Biochemist: The target is TusB, a sulfurtransferase complex subunit from Psychromonas, and the binder is a nanobody.

Target: MSILHTINTSPFQTHALQQCLSLFSEQDSLLLIEDAVIAVQAKHSLFAQLQRIDQAGRLMVLTSDLEARGIENKIGKSCSYTDFVDLIVSHNSQMAW

Starting nanobody: EVQLVESGGGTVQPGGSLRLSCEVSGTTLDIYGMGWDRQAPGKQRELVATIDDDGNTLYADSVKGRFAISRDKDKNTVYLEMNNLKPEDTAVYYCDVSLYDEETDDYSLSWGQGTQVTVSS

A model of the two together, with the target as the first chain:
């Protein structure tokens, strides 16, 4: 059973990302939106975990939120709203944090 | 060139224990995370445990409470204490290291050659 996890808050302001990663399964995918996209621009306490998910092809970052904040992601695949819809369809369920 | 030297693998009976270790050398890049992955026959490689510079750890649900990751920063060495081993823990275990190149602003991962852990009666 695969879950698409969605995080919308900064890992510097909430524990949502850390809590998500503690339950993350190898077949799940992670989508970062809104303020969470700041997590992909430079190293921090959870960055190595995000890098592992990215190397497995399962870390996505919403393009519009990166552009709105002027962020160039160092990890993660940029993801359009169309790609987001495809992610939802390709996973058994979704969990928002 | 990054070198990862793994040790501690072997064969044990169910309920047994092993301690894996991995020393990382040969790099000037910033090591900001270390960990262990595993791959069982016919399965995809999966995360087992990670530890970062601040000592924050993350474990796969399947090993929580049985495995403990730790490290010695001075030796660039990461350890995995595996207790109450089960047949489903049988796999090749790979040490990994998360690297950052400050000059190029690039991130990369490196893995060792792997060490076999076999849990059988």
């Amino acid at each position: 059973m695969s879950i698409l996890h969605t995080i919308n808050t900064s890992p510097f302001q909430t524990h949502a990302l850390q809590q998500c990663l503690s339950l993350f399964s190898e077949q799940d995918s992670l989508l970062l939106i809104e303020d969470a996209v700041i997590a992909v621009q430079a190293k921090h306490s959870l960055f190595a975990q995000l890098q592992r998910i990215d190397q497995a092809g399962r870390l996505m970052v919403l393009t519009s939120d990166l552009e709105a904040r002027g962020i160039e992601n160092k990890i993660g695949k940029s993801c359009s709203y169309t790609d987001f819809v495809d992610l939802i369809v390709s996973h058994n369920s979704q969990m928002a944090w | 060139e990054v070198q990862l030297v793994e040790s501690g693998g072997g064969t044990v009976q169910p309920g047994g224990s092993l301690r894996l270790s991995c020393e990382v050398s040969g790099t000037t890049l910033d090591i900001y995370g270390m960990g262990w992955d595993r791959q069982a026959p016919g399965k995809q490689r999966e995360l087992v445990a990670t530890i970062d510079d601040d000592g924050n750890t993350l474990y796969a649900d399947s090993v929580k409470g049985r495995f403990a990751i730790s490290r010695d920063k001075d030796k660039n060495t990461v350890y995995l204490e595996m207790n109450n081993l089960k047949p489903e823990d049988t796999a090749v275990y790979y040490c990994d290291v998360s690297l950052y190149d400050e000059e190029t602003d690039d991130y990369s991962l490196s893995w060792g050659q792997g060490t076999q852990v076999t849990v059988s009666s």

Where is the site?

Structural biologist: On a patch of helices and loops, around target residues Lys43 to Gln55. All structures and binding effects here are computed, not measured. Numbering runs sequentially along each chain, without an antibody scheme.

Biochemist: In the binder, CDR2's Asp52 grazes target Ser45, and CDR3's Asp96 forms a salt bridge with target Arg52. Would D52S with D96E mature affinity?

Structural biologist: No, predicted affinity stays about flat, so the starting design remains the parent, our best so far. Ser52 hydrogen-bonds to the target's Ser45 backbone, and Glu96 keeps the bridge, suggesting that either acid can serve there.

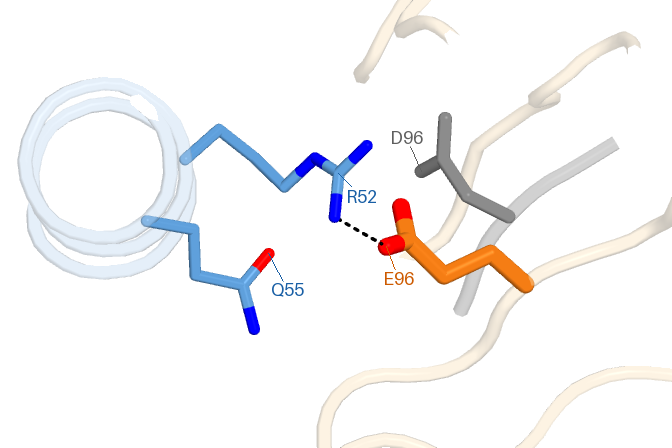
D96E beside target Arg52 and Gln55, with the old side chain gray, the new one orange and target residues blue. The close-ups each come from a single predicted structure, whose polar contacts are dashed; only those that persist from model to model count as bonds in the text.

Biochemist: Tyr32 in CDR1 lies against target Lys43, Phe47 and Ala48 and hydrogen-bonds to Gln51. What is the expected effect of Y32F?

Structural biologist: It is expected to enhance binding, and this variant becomes the parent. Phe32 keeps the packing without the hydrogen bond, while binder Asp61 gains one to target Ser25. A partly buried hydroxyl may cost more in lost water contacts than its bond repays.

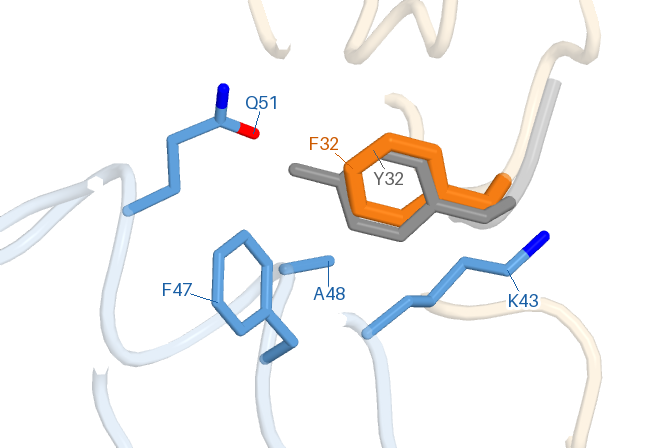
Y32F with target Lys43, Phe47, Ala48 and Gln51.

Biochemist: D96W replaces the binder acid paired with target Arg52. Is binding increased, decreased or unchanged?

Structural biologist: Decreased, in the prediction. Trp96 rests against target Ala48 and Arg52, the pose shifts, and binder Asp30 loses its salt bridge to target Lys43. Added bulk seems a poor substitute for charge pairing.

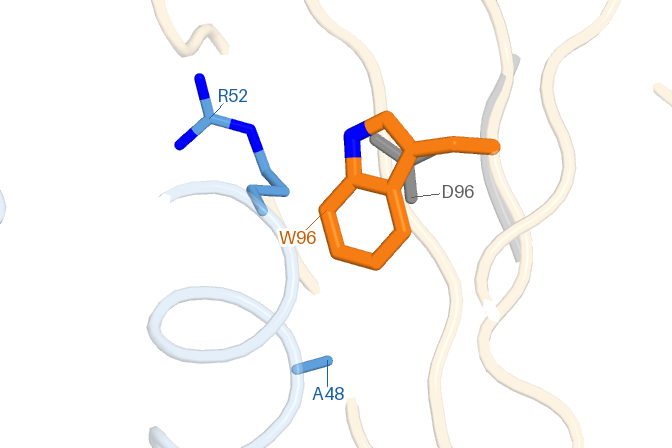
D96W with target Ala48 and Arg52.

Biochemist: In CDR3, Tyr107 contacts target Ala42, Lys43, Phe47 and Lys74 and hydrogen-bonds to the Lys43 backbone, while Leu109 meets target Gln51 and Gln55. Would Y107W with L109Y be affinity-maturing?

Structural biologist: No, predicted affinity erodes sharply, and no reliable binding arrangement emerges. Either larger side chain could crowd the interface, but their effects cannot be separated.

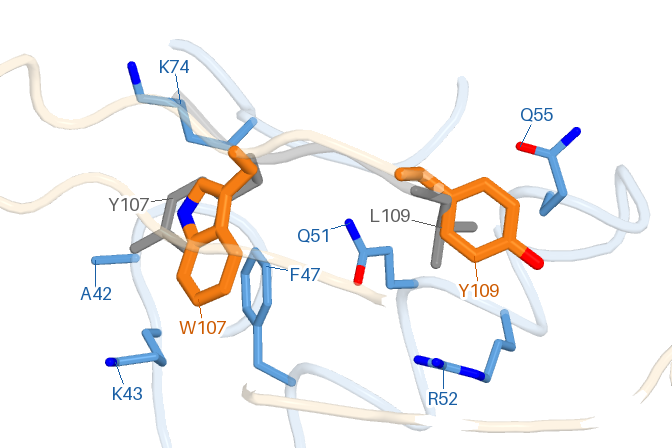
Y107W and L109Y with target Lys43, Phe47, Gln51, Gln55 and Lys74.

Biochemist: CDR1's Met34 hardly reaches target Arg52, and CDR3's Ser98 hydrogen-bonds to target Gln51 and Arg52. What should M34Q with S98W do?

Structural biologist: They are expected to diminish binding greatly, leaving the nanobody's placement uncertain. Tryptophan may not fit where a small hydroxyl sits, or glutamine may disturb the nanobody's own packing.

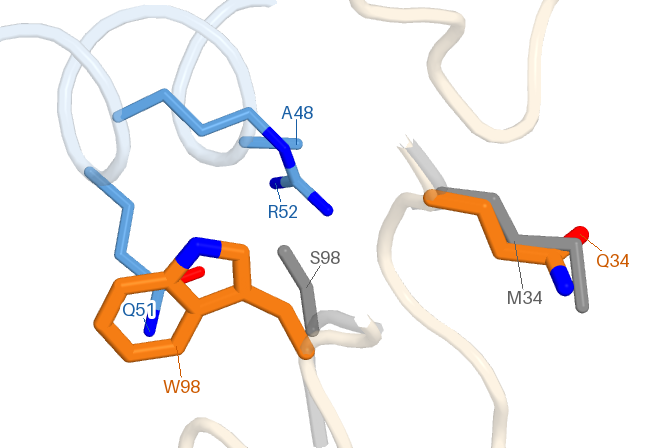
S98W and M34Q with target Ala48, Gln51 and Arg52.

Biochemist: Leu58 in CDR2 leans on target Ile53, and binder Tyr107 lies against target Phe47, Lys43 and Lys74. How would you classify L58Y with Y107K?

Structural biologist: As a large decrease in predicted binding, with no dependable pose. A lysine placed beside target lysines could be repelled, though the bulkier Tyr58 may also contribute.

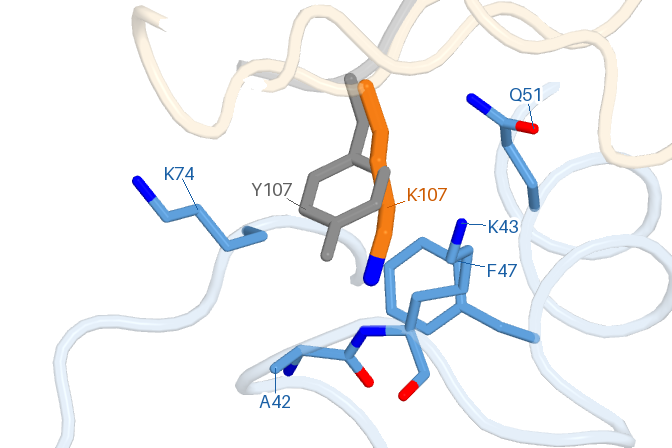
Y107K with target Lys43, Phe47 and Lys74.

Biochemist: S98D puts an acid at the binder serine bonded to target Gln51 and Arg52, and Y107F removes the binder hydroxyl near target Lys43. Does the pair mature affinity?

Structural biologist: No, it erodes modelled affinity. The nanobody docks differently: Asp98 only skims target Lys43, His44, Phe47 and Ala48, and Phe107 meets target Phe47 and Gln51. A nearby arginine evidently does not guarantee a new acid a salt bridge.

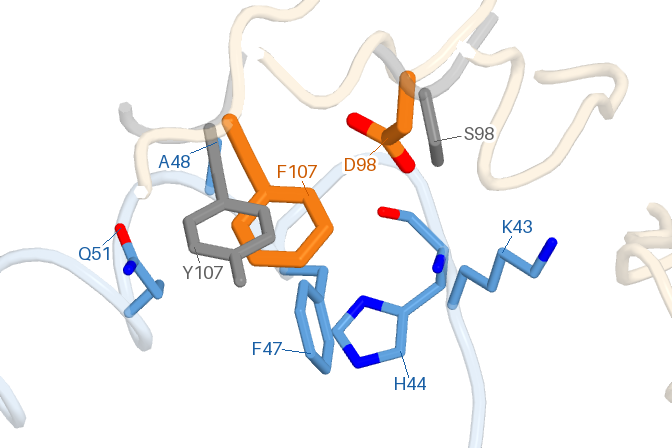
Y107F and S98D with target Lys43, His44, Phe47, Ala48 and Gln51.

Biochemist: What do you expect from L58S alone, at the binder leucine touching target Ile53?

Structural biologist: Much weaker predicted binding, without a trustworthy pose. Serine is small and polar, so losing the leucine's hydrophobic contact is a plausible cause.

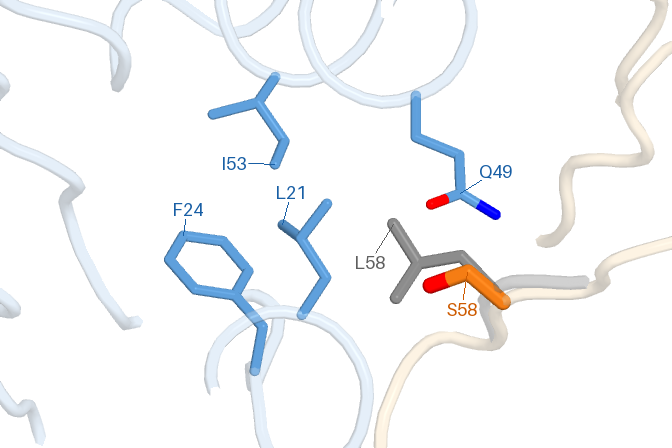
L58S with target Leu21, Phe24, Gln49 and Ile53.

Biochemist: Binder Ser98 bonds to target Gln51 and Arg52, and binder Leu109 covers target Gln51 and Gln55. Classify S98D with L109P.

Structural biologist: Computed binding is greatly decreased. In a different pose, Pro109 contacts target Ala48, while Asp98 again makes only glancing contacts. Losing the serine's bonds may hurt, and proline could also distort CDR3.

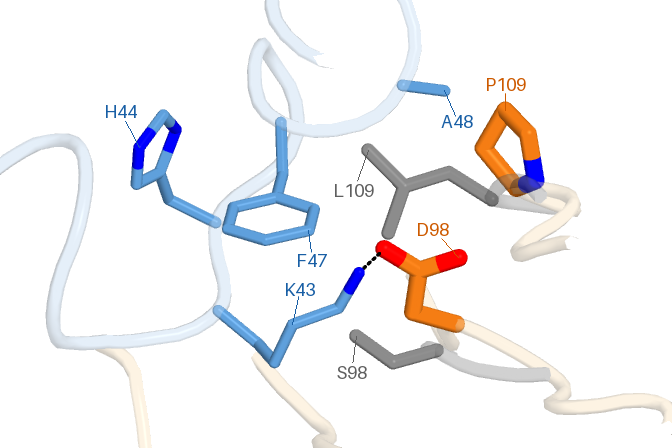
S98D and L109P with target Lys43, His44, Phe47 and Ala48.

Biochemist: In CDR1, Phe32 sits against target Lys43, Phe47 and Ala48, and Met34 brushes target Arg52. Would F32N with M34Y mature affinity?

Structural biologist: No, predicted affinity falls steeply. Asn32 scarcely reaches target Lys43, Tyr34 finds no lasting target contact, and binder Ser98 loses its bond to target Arg52. Lost aromatic packing is a likely factor, though this variant does not isolate it.

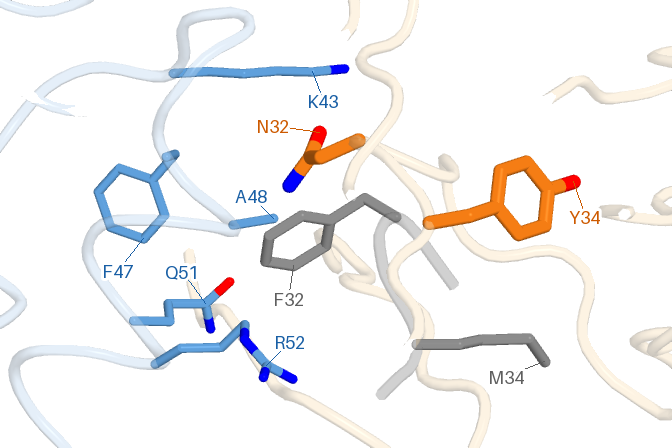
F32N and M34Y with target Lys43, Phe47, Ala48 and Arg52.

Biochemist: What is the expected effect of F32M alone, replacing that same ring with a flexible hydrophobic chain?

Structural biologist: It is expected to diminish binding greatly. Met32 retains target Lys43 but not Phe47 or Ala48, and hydrogen bonds from binder Ser98 to target Arg52 and from binder Tyr107 to target Lys43 disappear. The ring's shape appears to matter beyond its hydrophobicity.

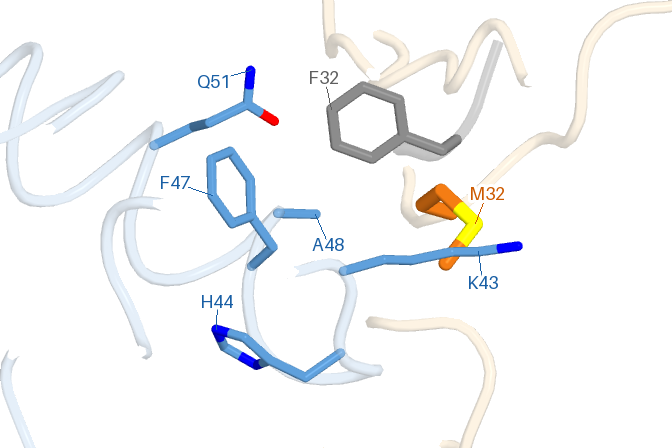
F32M with target Lys43, Phe47 and Ala48.

Biochemist: CDR2's Thr50 rests on target Arg52, and CDR3's Tyr100 grazes target Lys43. Do T50W and Y100Q together increase binding, decrease it or leave it unchanged?

Structural biologist: They decrease predicted binding severely, and the complex has no convincing arrangement. Tryptophan may crowd the arginine, although a cost from losing the tyrosine remains possible.

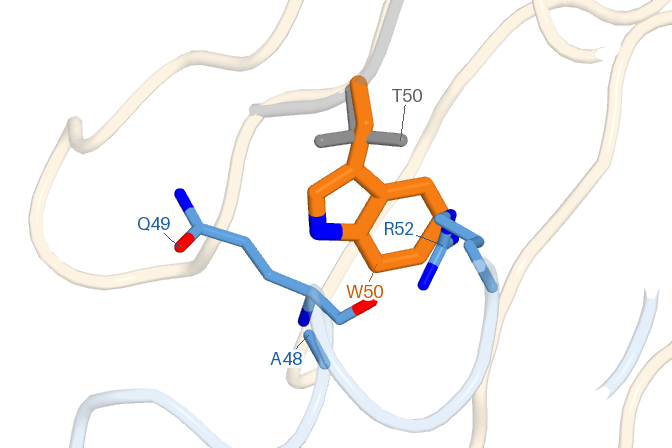
T50W with target Ala48, Gln49 and Arg52.

Biochemist: F32Y restores the hydroxyl on the binder ring facing target Lys43, Phe47 and Ala48. With it comes S108T, at a CDR3 serine whose backbone hydrogen-bonds to target Gln51. Is that affinity-maturing?

Structural biologist: No, computed affinity erodes. The pose shifts, Tyr32 regains its bond to target Gln51 but leaves Ala48, and Thr108 hardly contacts that glutamine. This fits the earlier preference for phenylalanine, though the lost backbone bond may count too.

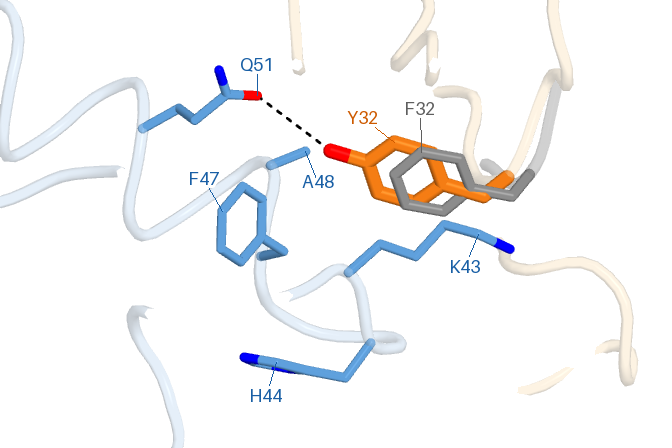
F32Y with target Lys43, Phe47, Ala48 and Gln51.

Biochemist: Asp105 in CDR3 holds target Lys74 through a salt bridge and a backbone hydrogen bond. What should D105Y do?

Structural biologist: It is expected to weaken binding drastically, with no credible pose. Tyrosine cannot supply the negative charge, which suggests that this bridge helps anchor the loop.

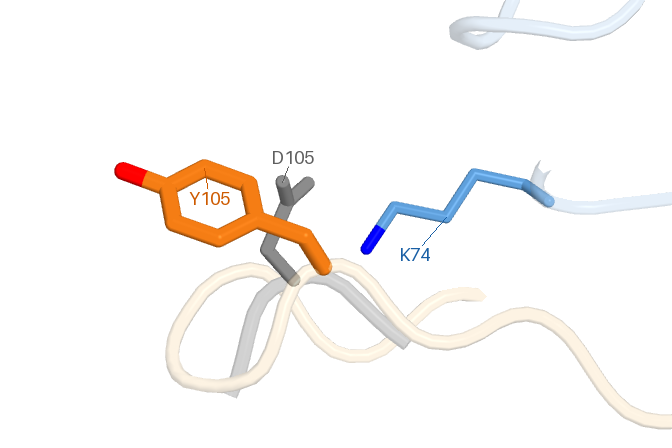
D105Y with target Lys74.

Biochemist: Val97 in CDR3 makes only marginal contact with target Arg52. How do you classify V97M?

Structural biologist: Predicted binding is decreased. Met97 has no persistent target contact, and binder Asp61 loses its packing against target Ser25. These small changes do not really explain the result.

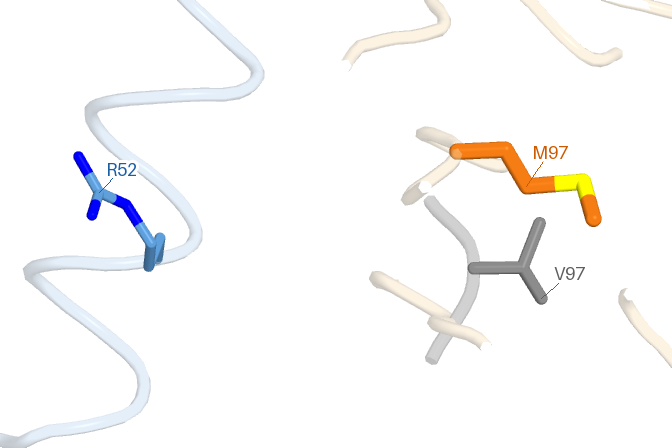
V97M with target Arg52.

Biochemist: CDR1's Asp30 forms a salt bridge with target Lys43. Binder Tyr107 bonds to that lysine's backbone and contacts target Ala42, Lys43, Phe47 and Lys74. Would D30E with Y107F mature affinity?

Structural biologist: Yes, it matures predicted affinity, and both mutations join Y32F in the parent. Glu30 keeps the bridge, and Phe107 gives up the backbone bond and target Ala42 but retains the other packing. Binder Phe32 now reaches target Gln51, and binder Thr50 hydrogen-bonds to target Arg52. The longer acid or the less polar ring may seat the interface better, but neither earns the credit alone.

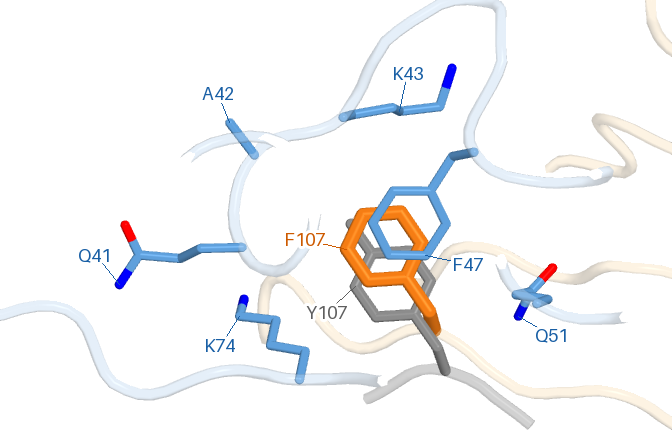
Y107F with target Ala42, Lys43, Phe47 and Lys74.

Biochemist: In this parent, binder Val97 still just brushes target Arg52. What is the expected effect of V97E?

Structural biologist: Binding is expected to diminish greatly, and the nanobody cannot be placed reliably. Contacts offer no explanation. Since methionine also fares poorly, valine may support the binder's own structure.

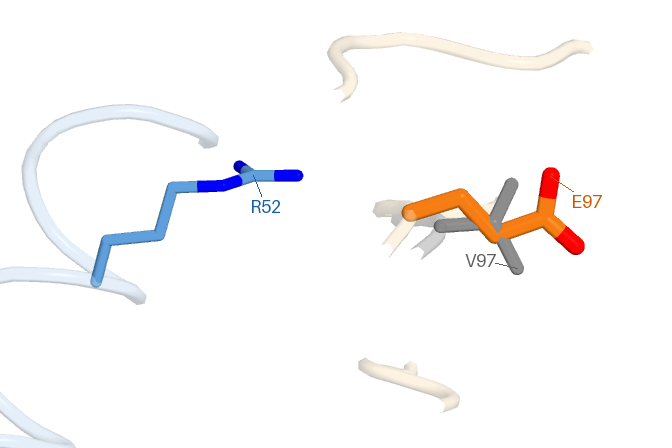
V97E with target Arg52.

Biochemist: Binder Asp96 still pairs with target Arg52. Classify D96W on the current parent.

Structural biologist: Modelled binding is greatly decreased. Trp96 lies against the arginine, while binder Thr50 loses its bond to it and binder Phe32 leaves target Ala48 and Gln51. Binder Asp37 gains a bridge to that arginine, apparently without making up the loss.

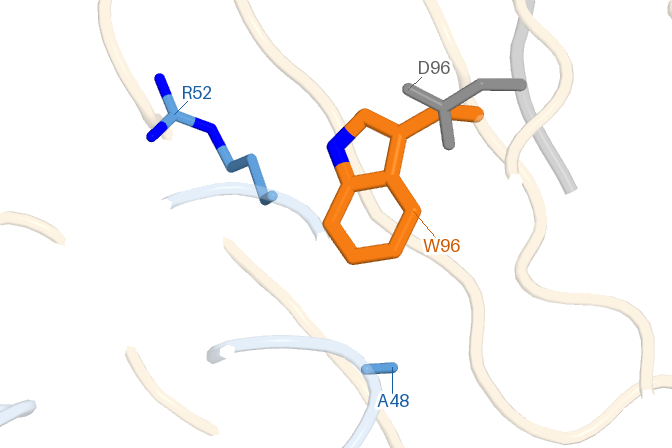
D96W with target Ala48 and Arg52.

Biochemist: Binder Phe32 contacts target Lys43, Phe47, Ala48 and Gln51, while CDR2's Asn56 skims target Gln18, Ser45, Leu46 and Gln49. Would F32Y with N56E be affinity-maturing?

Structural biologist: No, predicted affinity erodes sharply, with no well-defined pose. The hydroxyl may again be unfavorable, but other Tyr32 designs keep a pose, so the new charge or the changed parent probably matters too.

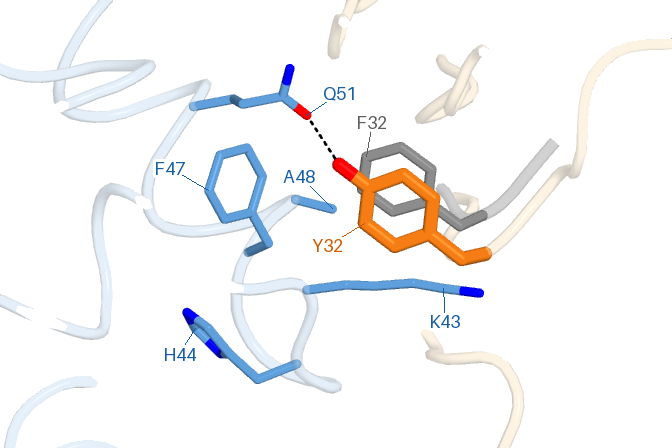
F32Y with target Lys43, Phe47, Ala48 and Gln51.

Biochemist: Which design is best overall?

Structural biologist: The one carrying D30E, Y32F and Y107F. It is predicted to bind far better than the start, with moderate confidence in its interface.

Final nanobody: EVQLVESGGGTVQPGGSLRLSCEVSGTTLEIFGMGWDRQAPGKQRELVATIDDDGNTLYADSVKGRFAISRDKDKNTVYLEMNNLKPEDTAVYYCDVSLYDEETDDFSLSWGQGTQVTVSS

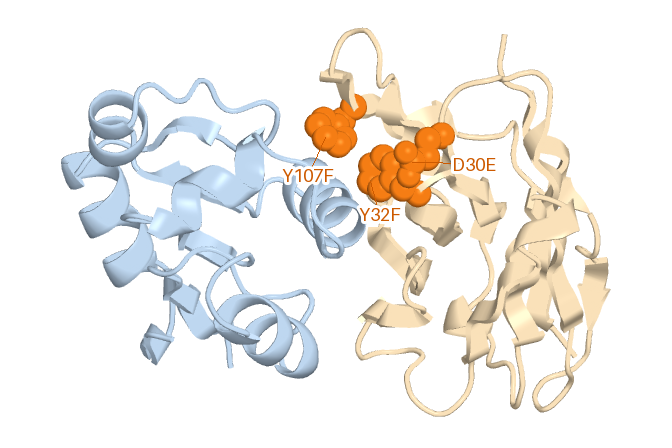
The whole final complex, with the target pale blue, the binder pale orange and side chains that differ from the start as orange spheres.

Biochemist: What does this target want from a binder?

Structural biologist: The predictions favor aromatic rings at binder positions 32 and 107, against target Phe47 and Lys43. Phenylalanine beats tyrosine and methionine at 32, whereas its advantage at 107 appears only alongside D30E.

They also favor acids facing the target's positive charges: binder Glu30 for Lys43, binder Asp96 (or perhaps glutamate) for Arg52, and binder Asp105 for Lys74. Around target Gln51 and Arg52, the favored design keeps the binder's small Thr50, Ser98 and Ser108, the last bonding through its backbone, though the evidence for these comes from paired mutations. Binder Leu58 and Val97 are best retained.

The predictions argue against trading the acids at 96 or 105 for aromatics, removing the ring at 32, crowding the interface with tryptophan, or adding an acid at 97 or 98 merely because the target's arginine is near.